# Designing a minibinder for a Microbacterium DUF6980 family protein

Target sequence: MDENDVMVPGTDATDPHSCPMMSTMVADPRFAVRYTPRDRSYAIEERGDHAPGDLRVVQRIDFCPWCGERLPTDLSEQWWDAVDRVTGGAYELGDPLTSLPEQYRTDAWWRGRFDDEGNPVLGPEP

Starting binder: QYYELRLGGQYLPLGKPGKVVEKAKARLKRAVDRYENEPEIHKRLKEAVKFMEKLDEVLSNIPANQ

All structures and binding effects here are predictions, not measurements, and may be mistaken.

## Arg6Tyr, Tyr11Gln and Pro13Tyr

Binder Arg6 forms a salt bridge with target Glu45, Tyr11 lies against target Thr36 and Val58, and Pro13 against target Ser76 and Glu77. What happens when all three change?

Predicted affinity holds level, so the starting design remains the reference. The salt bridge and Val58 contact disappear, perhaps offset by a hydrogen bond from Tyr13 to target Arg60.

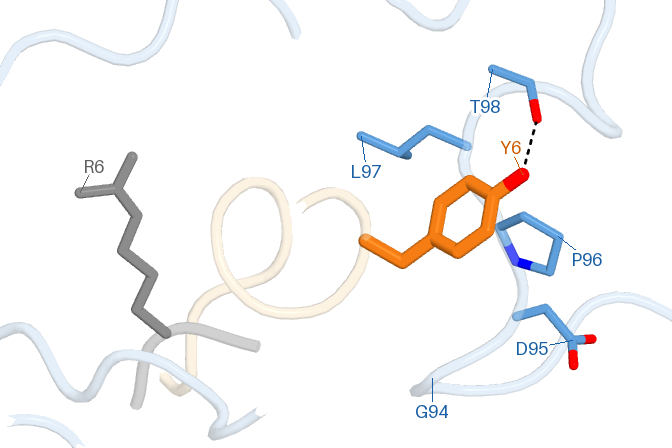
Arg6Tyr near target Gly94 and Asp95, with the old side chain gray, the new orange and target residues blue. The close-ups each come from a single predicted structure, whose polar contacts are dashed; some don't hold up in repeat predictions, and the text doesn't count them.

## Leu45Ile

Binder Leu45 only grazes target Leu55. Does its branching matter?

No change in binding is predicted. Ile45 has no lasting target contact, and there was probably little to lose.

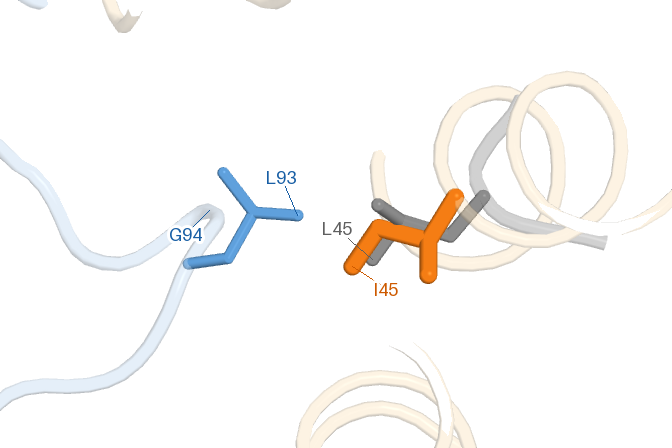
Leu45Ile near target Leu93 and Gly94.

## Glu4Asp

Binder Glu4 pairs with target Arg60 but sits near the target's acidic Asp39 and Asp74. What does shortening it do?

Predicted affinity is about the same. Asp4 loses steady contact, possibly shedding attraction and repulsion together.

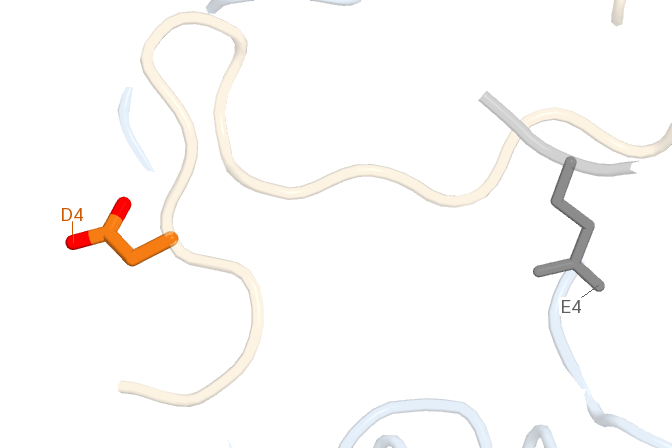
Glu4Asp in the binder.

## Glu4Tyr, Leu7Tyr and Gly9Gln

Binder Leu7 touches target Leu93, and Gly9's backbone hydrogen-bonds to target Arg38. What if both grow while Glu4 loses its charge?

The complex is predicted to be about as stable. Tyr4 hydrogen-bonds to target Asp74, Tyr7 meets target Leu55 and Gly94, and Gln9 reaches target Leu97. These added contacts leave the flat result unexplained.

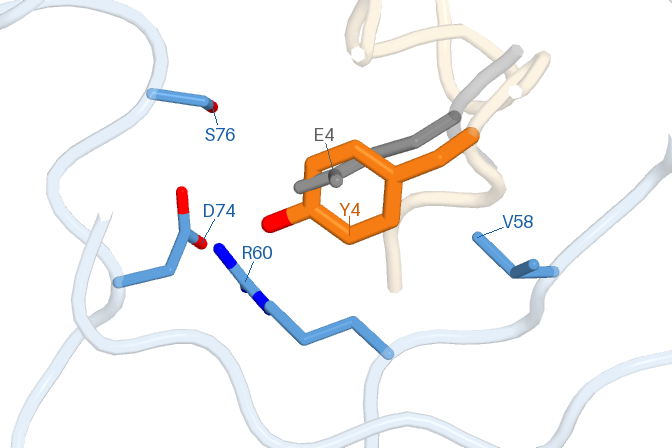
Glu4Tyr among target Val58, Arg60 and Asp74.

## Glu4Tyr

How does tyrosine alone compare with binder Glu4 and its salt bridge to target Arg60?

This variant is expected to be a stronger binder and becomes the reference. Tyr4 keeps the backbone pairing with target Val58, rests against target Val58 and Arg60, and hydrogen-bonds to target Asp74. A neutral ring probably suits this patch of mixed charges.

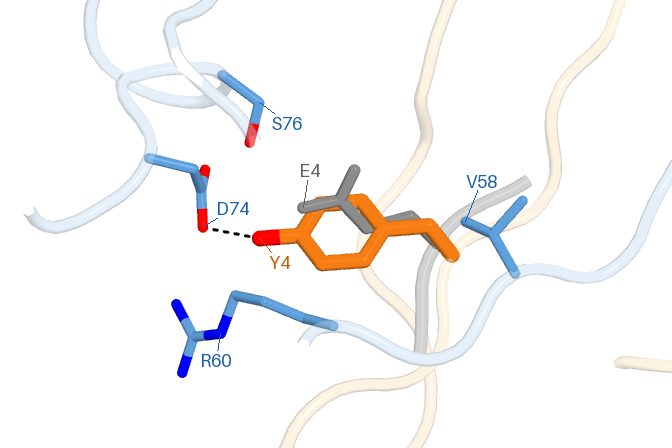
Glu4Tyr beside target Val58, Arg60, Asp74 and Ser76.

## Glu47Met

Binder Glu47 brushes target Leu55. Does a nonpolar replacement make a difference?

Predicted binding is essentially unchanged, and the reference stays. Met47 also just skims that leucine, apparently too peripheral to matter.

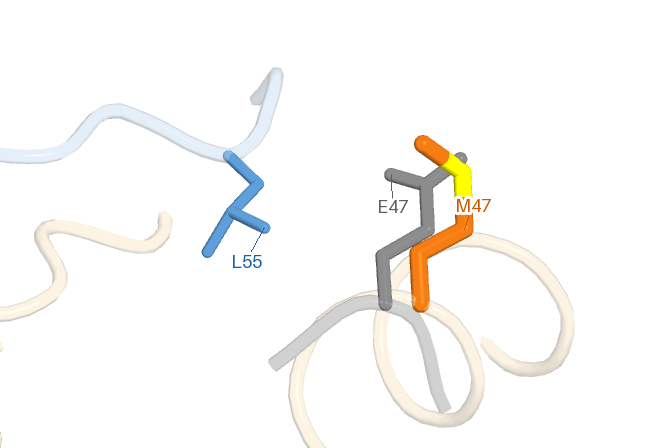
Glu47Met near target Leu55.

## Gly15Asn, Lys16Gly and Tyr35Phe

In the reference, Gly15 and Lys16 lack stable target contacts, while Tyr35 hydrogen-bonds to target Gly94 and Asp95. What follows from replacing them?

Predicted affinity falls. Phe35 still touches target Gly94 but makes no hydrogen bonds there. The missing hydroxyl is a plausible cause, though the two strand mutations may contribute.

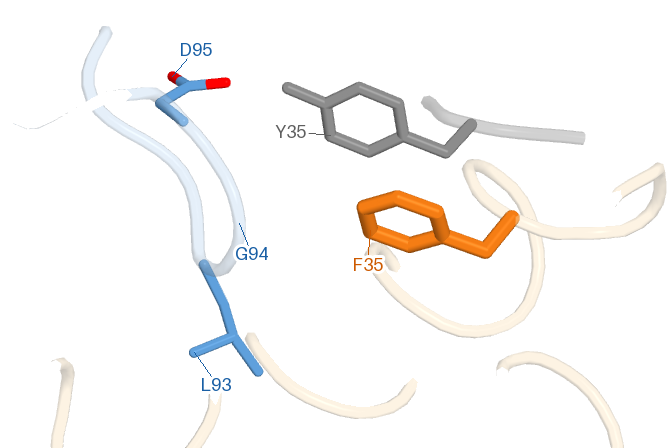
Tyr35Phe beside target Leu93, Gly94 and Asp95.

## Tyr4Phe, Arg27Met and Ala31Lys

Binder Tyr4 bonds to target Asp74, Arg27 contacts target Trp80 and Asp84, and Ala31 sits against target Leu93. How do these replacements fare?

They are predicted to destabilize the complex greatly, and the binder cannot be reliably placed. Losing the hydroxyl, losing the Asp84 salt bridge or crowding lysine against a leucine could each be responsible.

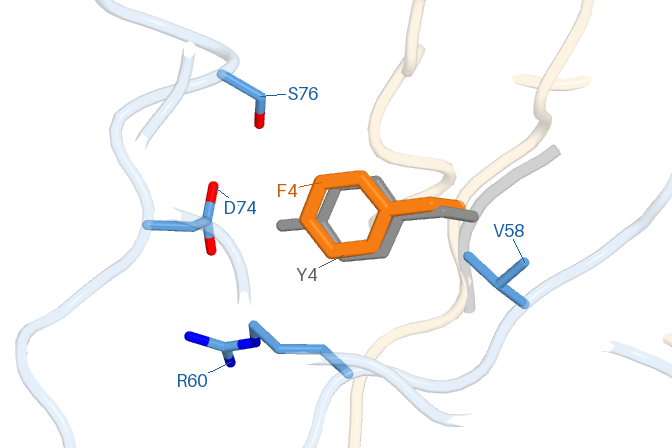
Tyr4Phe with target Val58, Arg60 and Asp74.

## Gly9Ala, Leu12Gln and Phe51Leu

Binder Gly9, Leu12 and Phe51 contact target Arg38, Leu93 and Val57, respectively. What comes of changing them together?

The predicted loss is large, and no dependable bound arrangement emerges. Alanine may strain the loop, while polar glutamine and smaller leucine may weaken nonpolar contacts.

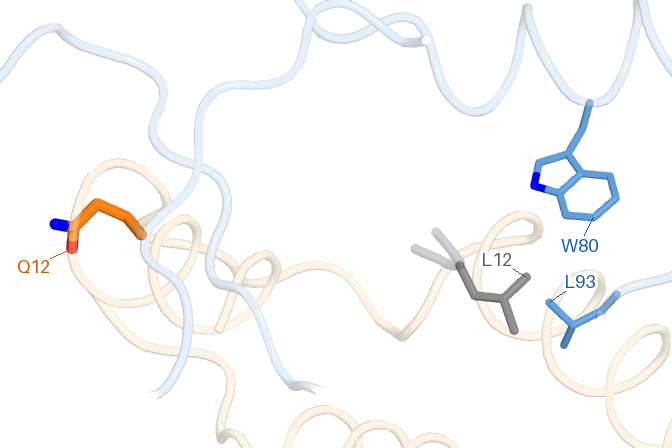
Leu12Gln overlaid on the reference pose, near target Trp80 and Leu93.

## Leu7Trp, Lys16Gly and Glu36Lys

Binder Leu7 now only skirts target Gly53 through Leu55, and Lys16 and Glu36 have no persistent target partners. What do these mutations do?

Predicted affinity rises, and all three enter the reference. Trp7 spans target Leu55, Leu93 and Gly94, while binder Tyr2 gains a hydrogen bond to target Glu77. The broad indole plausibly fills space that leucine left open, although its effect is not isolated.

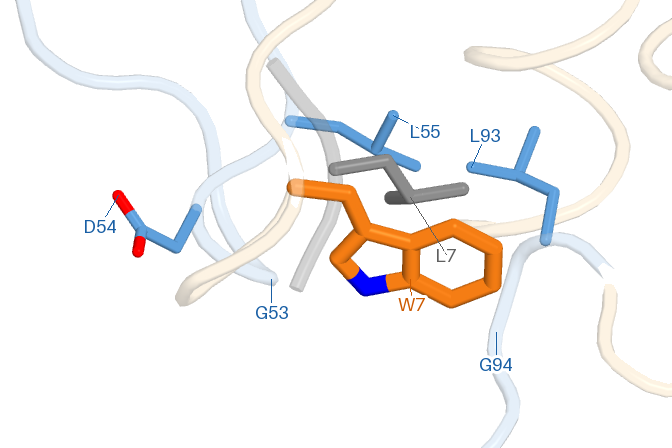
Leu7Trp among target Leu55, Leu93 and Gly94.

## Arg6His, Tyr11Thr and Arg34Lys

Binder Arg6 pairs with target Glu45 but lies near the target's positive Arg34 and Arg56. Binder Tyr11 touches target Thr36 and Val58, and binder Arg34 pairs with target Asp95. What if all three shrink?

A large predicted gain makes this the reference. His6 rests on target Val58, Thr11 hydrogen-bonds to target Asp39, and Lys34 keeps the salt bridge. Reduced repulsion and the new hydrogen bond may together outweigh the lost Glu45 pairing.

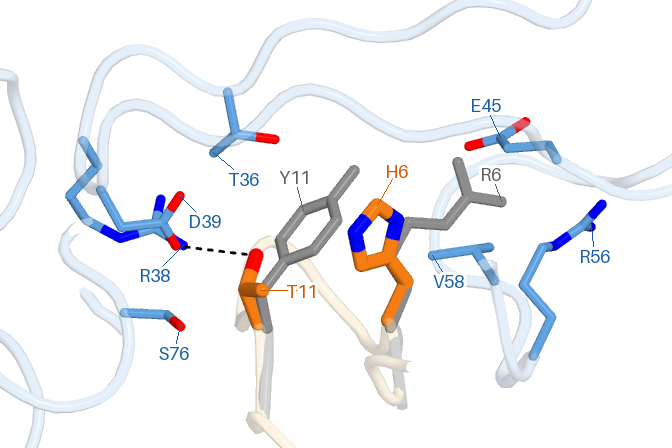
Tyr11Thr and Arg6His with target Asp39, Glu45, Arg56 and Val58.

## Leu14Ile, Val21Leu and Arg27Glu

Binder Leu14 touches target Val57, Val21 touches target Glu77, and Arg27 engages target Trp80 and Asp84. How do two conservative swaps and a charge reversal play out?

The variant is expected to be a much weaker binder. Ile14 holds its contact, Leu21 loosens, and Glu27 loses both partners. Repulsion from target Asp84 is a likely contributor.

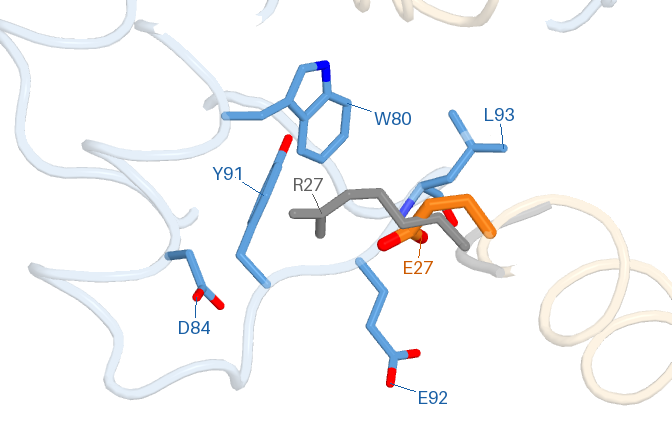
Arg27Glu near target Trp80, Asp84 and Glu92.

## Arg44Lys

Binder Arg44 forms a salt bridge with target Asp54 and leans on target Leu55. Can lysine stand in?

Predicted affinity falls sharply. Lys44 keeps the leucine contact but loses the salt bridge, suggesting that arginine's reach and forked tip matter beyond charge alone.

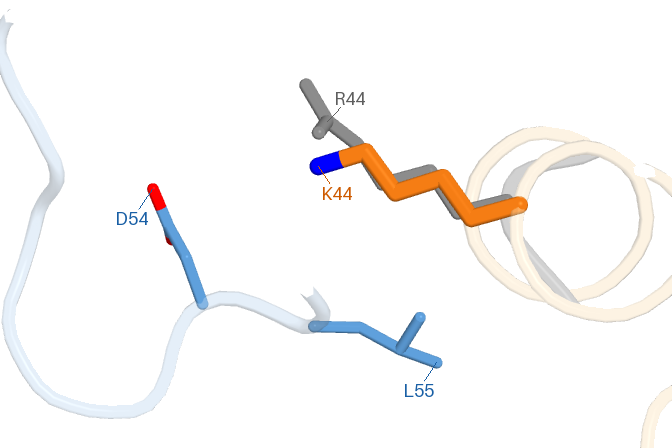
Arg44Lys beside target Asp54 and Leu55.

## Tyr2Met, Tyr3Phe and His6Ala

Binder Tyr2 bonds to target Glu77, Tyr3 lies against target Val57 and Gln59, and His6 against target Val58. What does reworking this strand bring?

It brings a large predicted loss. Backbone pairing survives and Phe3 keeps its contacts, but Met2 lacks the Glu77 bond and Ala6 no longer reaches Val58. Either absence could matter.

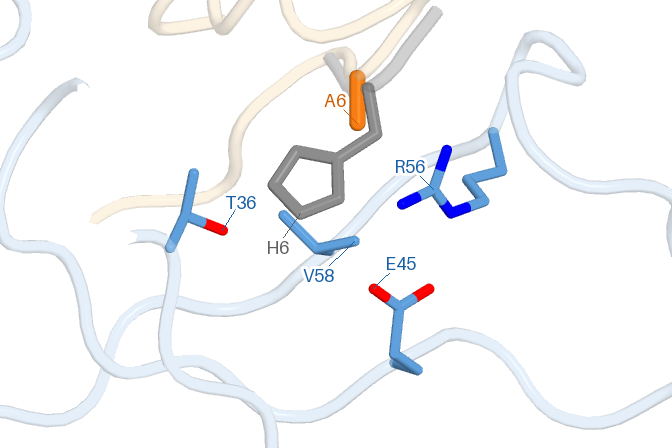
His6Ala with target Arg56 and Val58.

## Gln10Phe, Thr11Met and Leu12Phe

Binder Gln10 hydrogen-bonds to target Tyr91 and the nearby loop backbone, Thr11 bonds to target Asp39, and Leu12 touches target Trp80 and Leu93. Do larger nonpolar groups suit this stretch?

They are predicted to destabilize the complex severely. Phe10 finds target Trp79 and Leu97, Met11 meets target Thr36 and Val58, and Phe12 retains only Leu93. These contacts apparently cannot repay the lost hydrogen bonds.

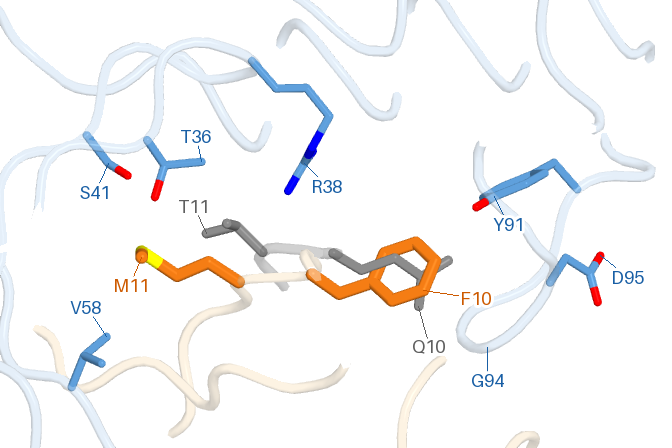
Gln10Phe and Thr11Met with target Thr36, Val58 and Tyr91.

## Tyr2Ser, His6Phe and Trp7Ala

Binder Tyr2 contacts target Arg60 and Glu77, His6 touches target Val58, and Trp7 bridges target Leu55 and Leu93. What if two rings go and the third grows?

Predicted affinity drops steeply. Ser2 keeps only its backbone bond, Phe6 trades target Val58 for Arg56, and Ala7 touches only Leu55. Reduced surface coverage is a reasonable explanation.

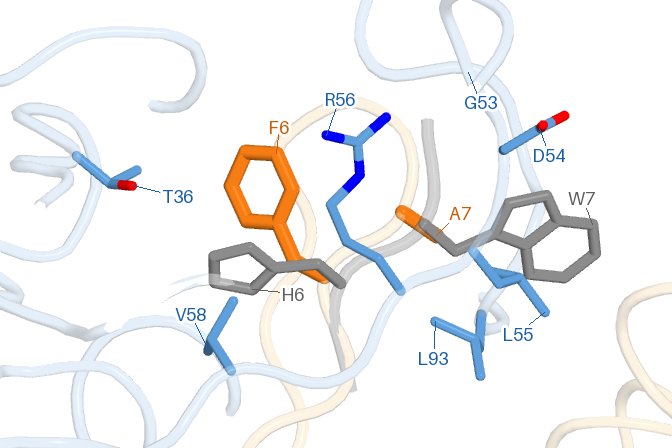
His6Phe and Trp7Ala with target Leu55, Arg56, Val58 and Leu93.

## His6Glu, Val21Ser and Lys34Arg

Binder His6, Val21 and Lys34 contact target Val58, Glu77 and Asp95, respectively. How does the complex respond to these swaps?

A much weaker binder is expected, even though Glu6 gains salt bridges to target Arg34 and Arg56 and binder Arg34 still pairs with Asp95. The contacts offer no clear explanation, though Ser21 largely loses Glu77 and target Glu45 might repel Glu6.

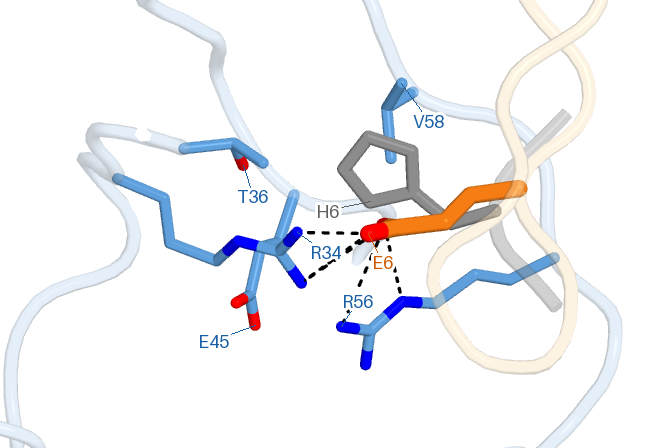
His6Glu among target Arg34, Glu45 and Arg56.

## What the target wants from a binder

The best design carries Glu4Tyr, Arg6His, Leu7Trp, Tyr11Thr, Lys16Gly, Arg34Lys and Glu36Lys, and is expected to bind far more strongly than the starting design.

Its sequence: QYYYLHWGGQTLPLGGPGKVVEKAKARLKRAVDKYKNEPEIHKRLKEAVKFMEKLDEVLSNIPANQ

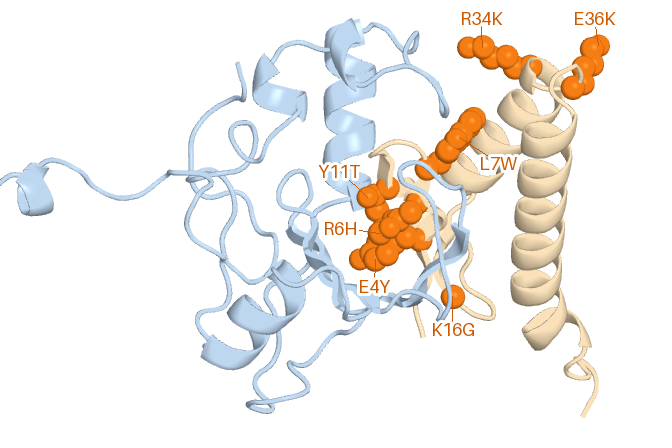
The final complex, with the target pale blue, the binder pale orange and mutated side chains as orange spheres.

The predictions favor a binder strand whose positions 2, 4 and 6 pair with the backbone of target Arg60, Val58 and Arg56. Single mutations give the clearest preferences: tyrosine over an acid at binder position 4, beside target Asp74, and arginine over lysine at 44, reaching target Asp54.

Combined mutations support, less directly, tyrosine at binder position 2, histidine at 6 and tryptophan at 7, between target Leu55 and Leu93. They also favor hydrogen bonding from binder Gln10, Thr11 and Tyr35, nonpolar Leu12 and Ala31, and positive charges at 27 and 34 facing target Asp84 and Asp95.

The predictions argue against an acid at binder position 27, trimming the first strand's rings, and exchanging well-placed hydrogen bonds for nonpolar bulk.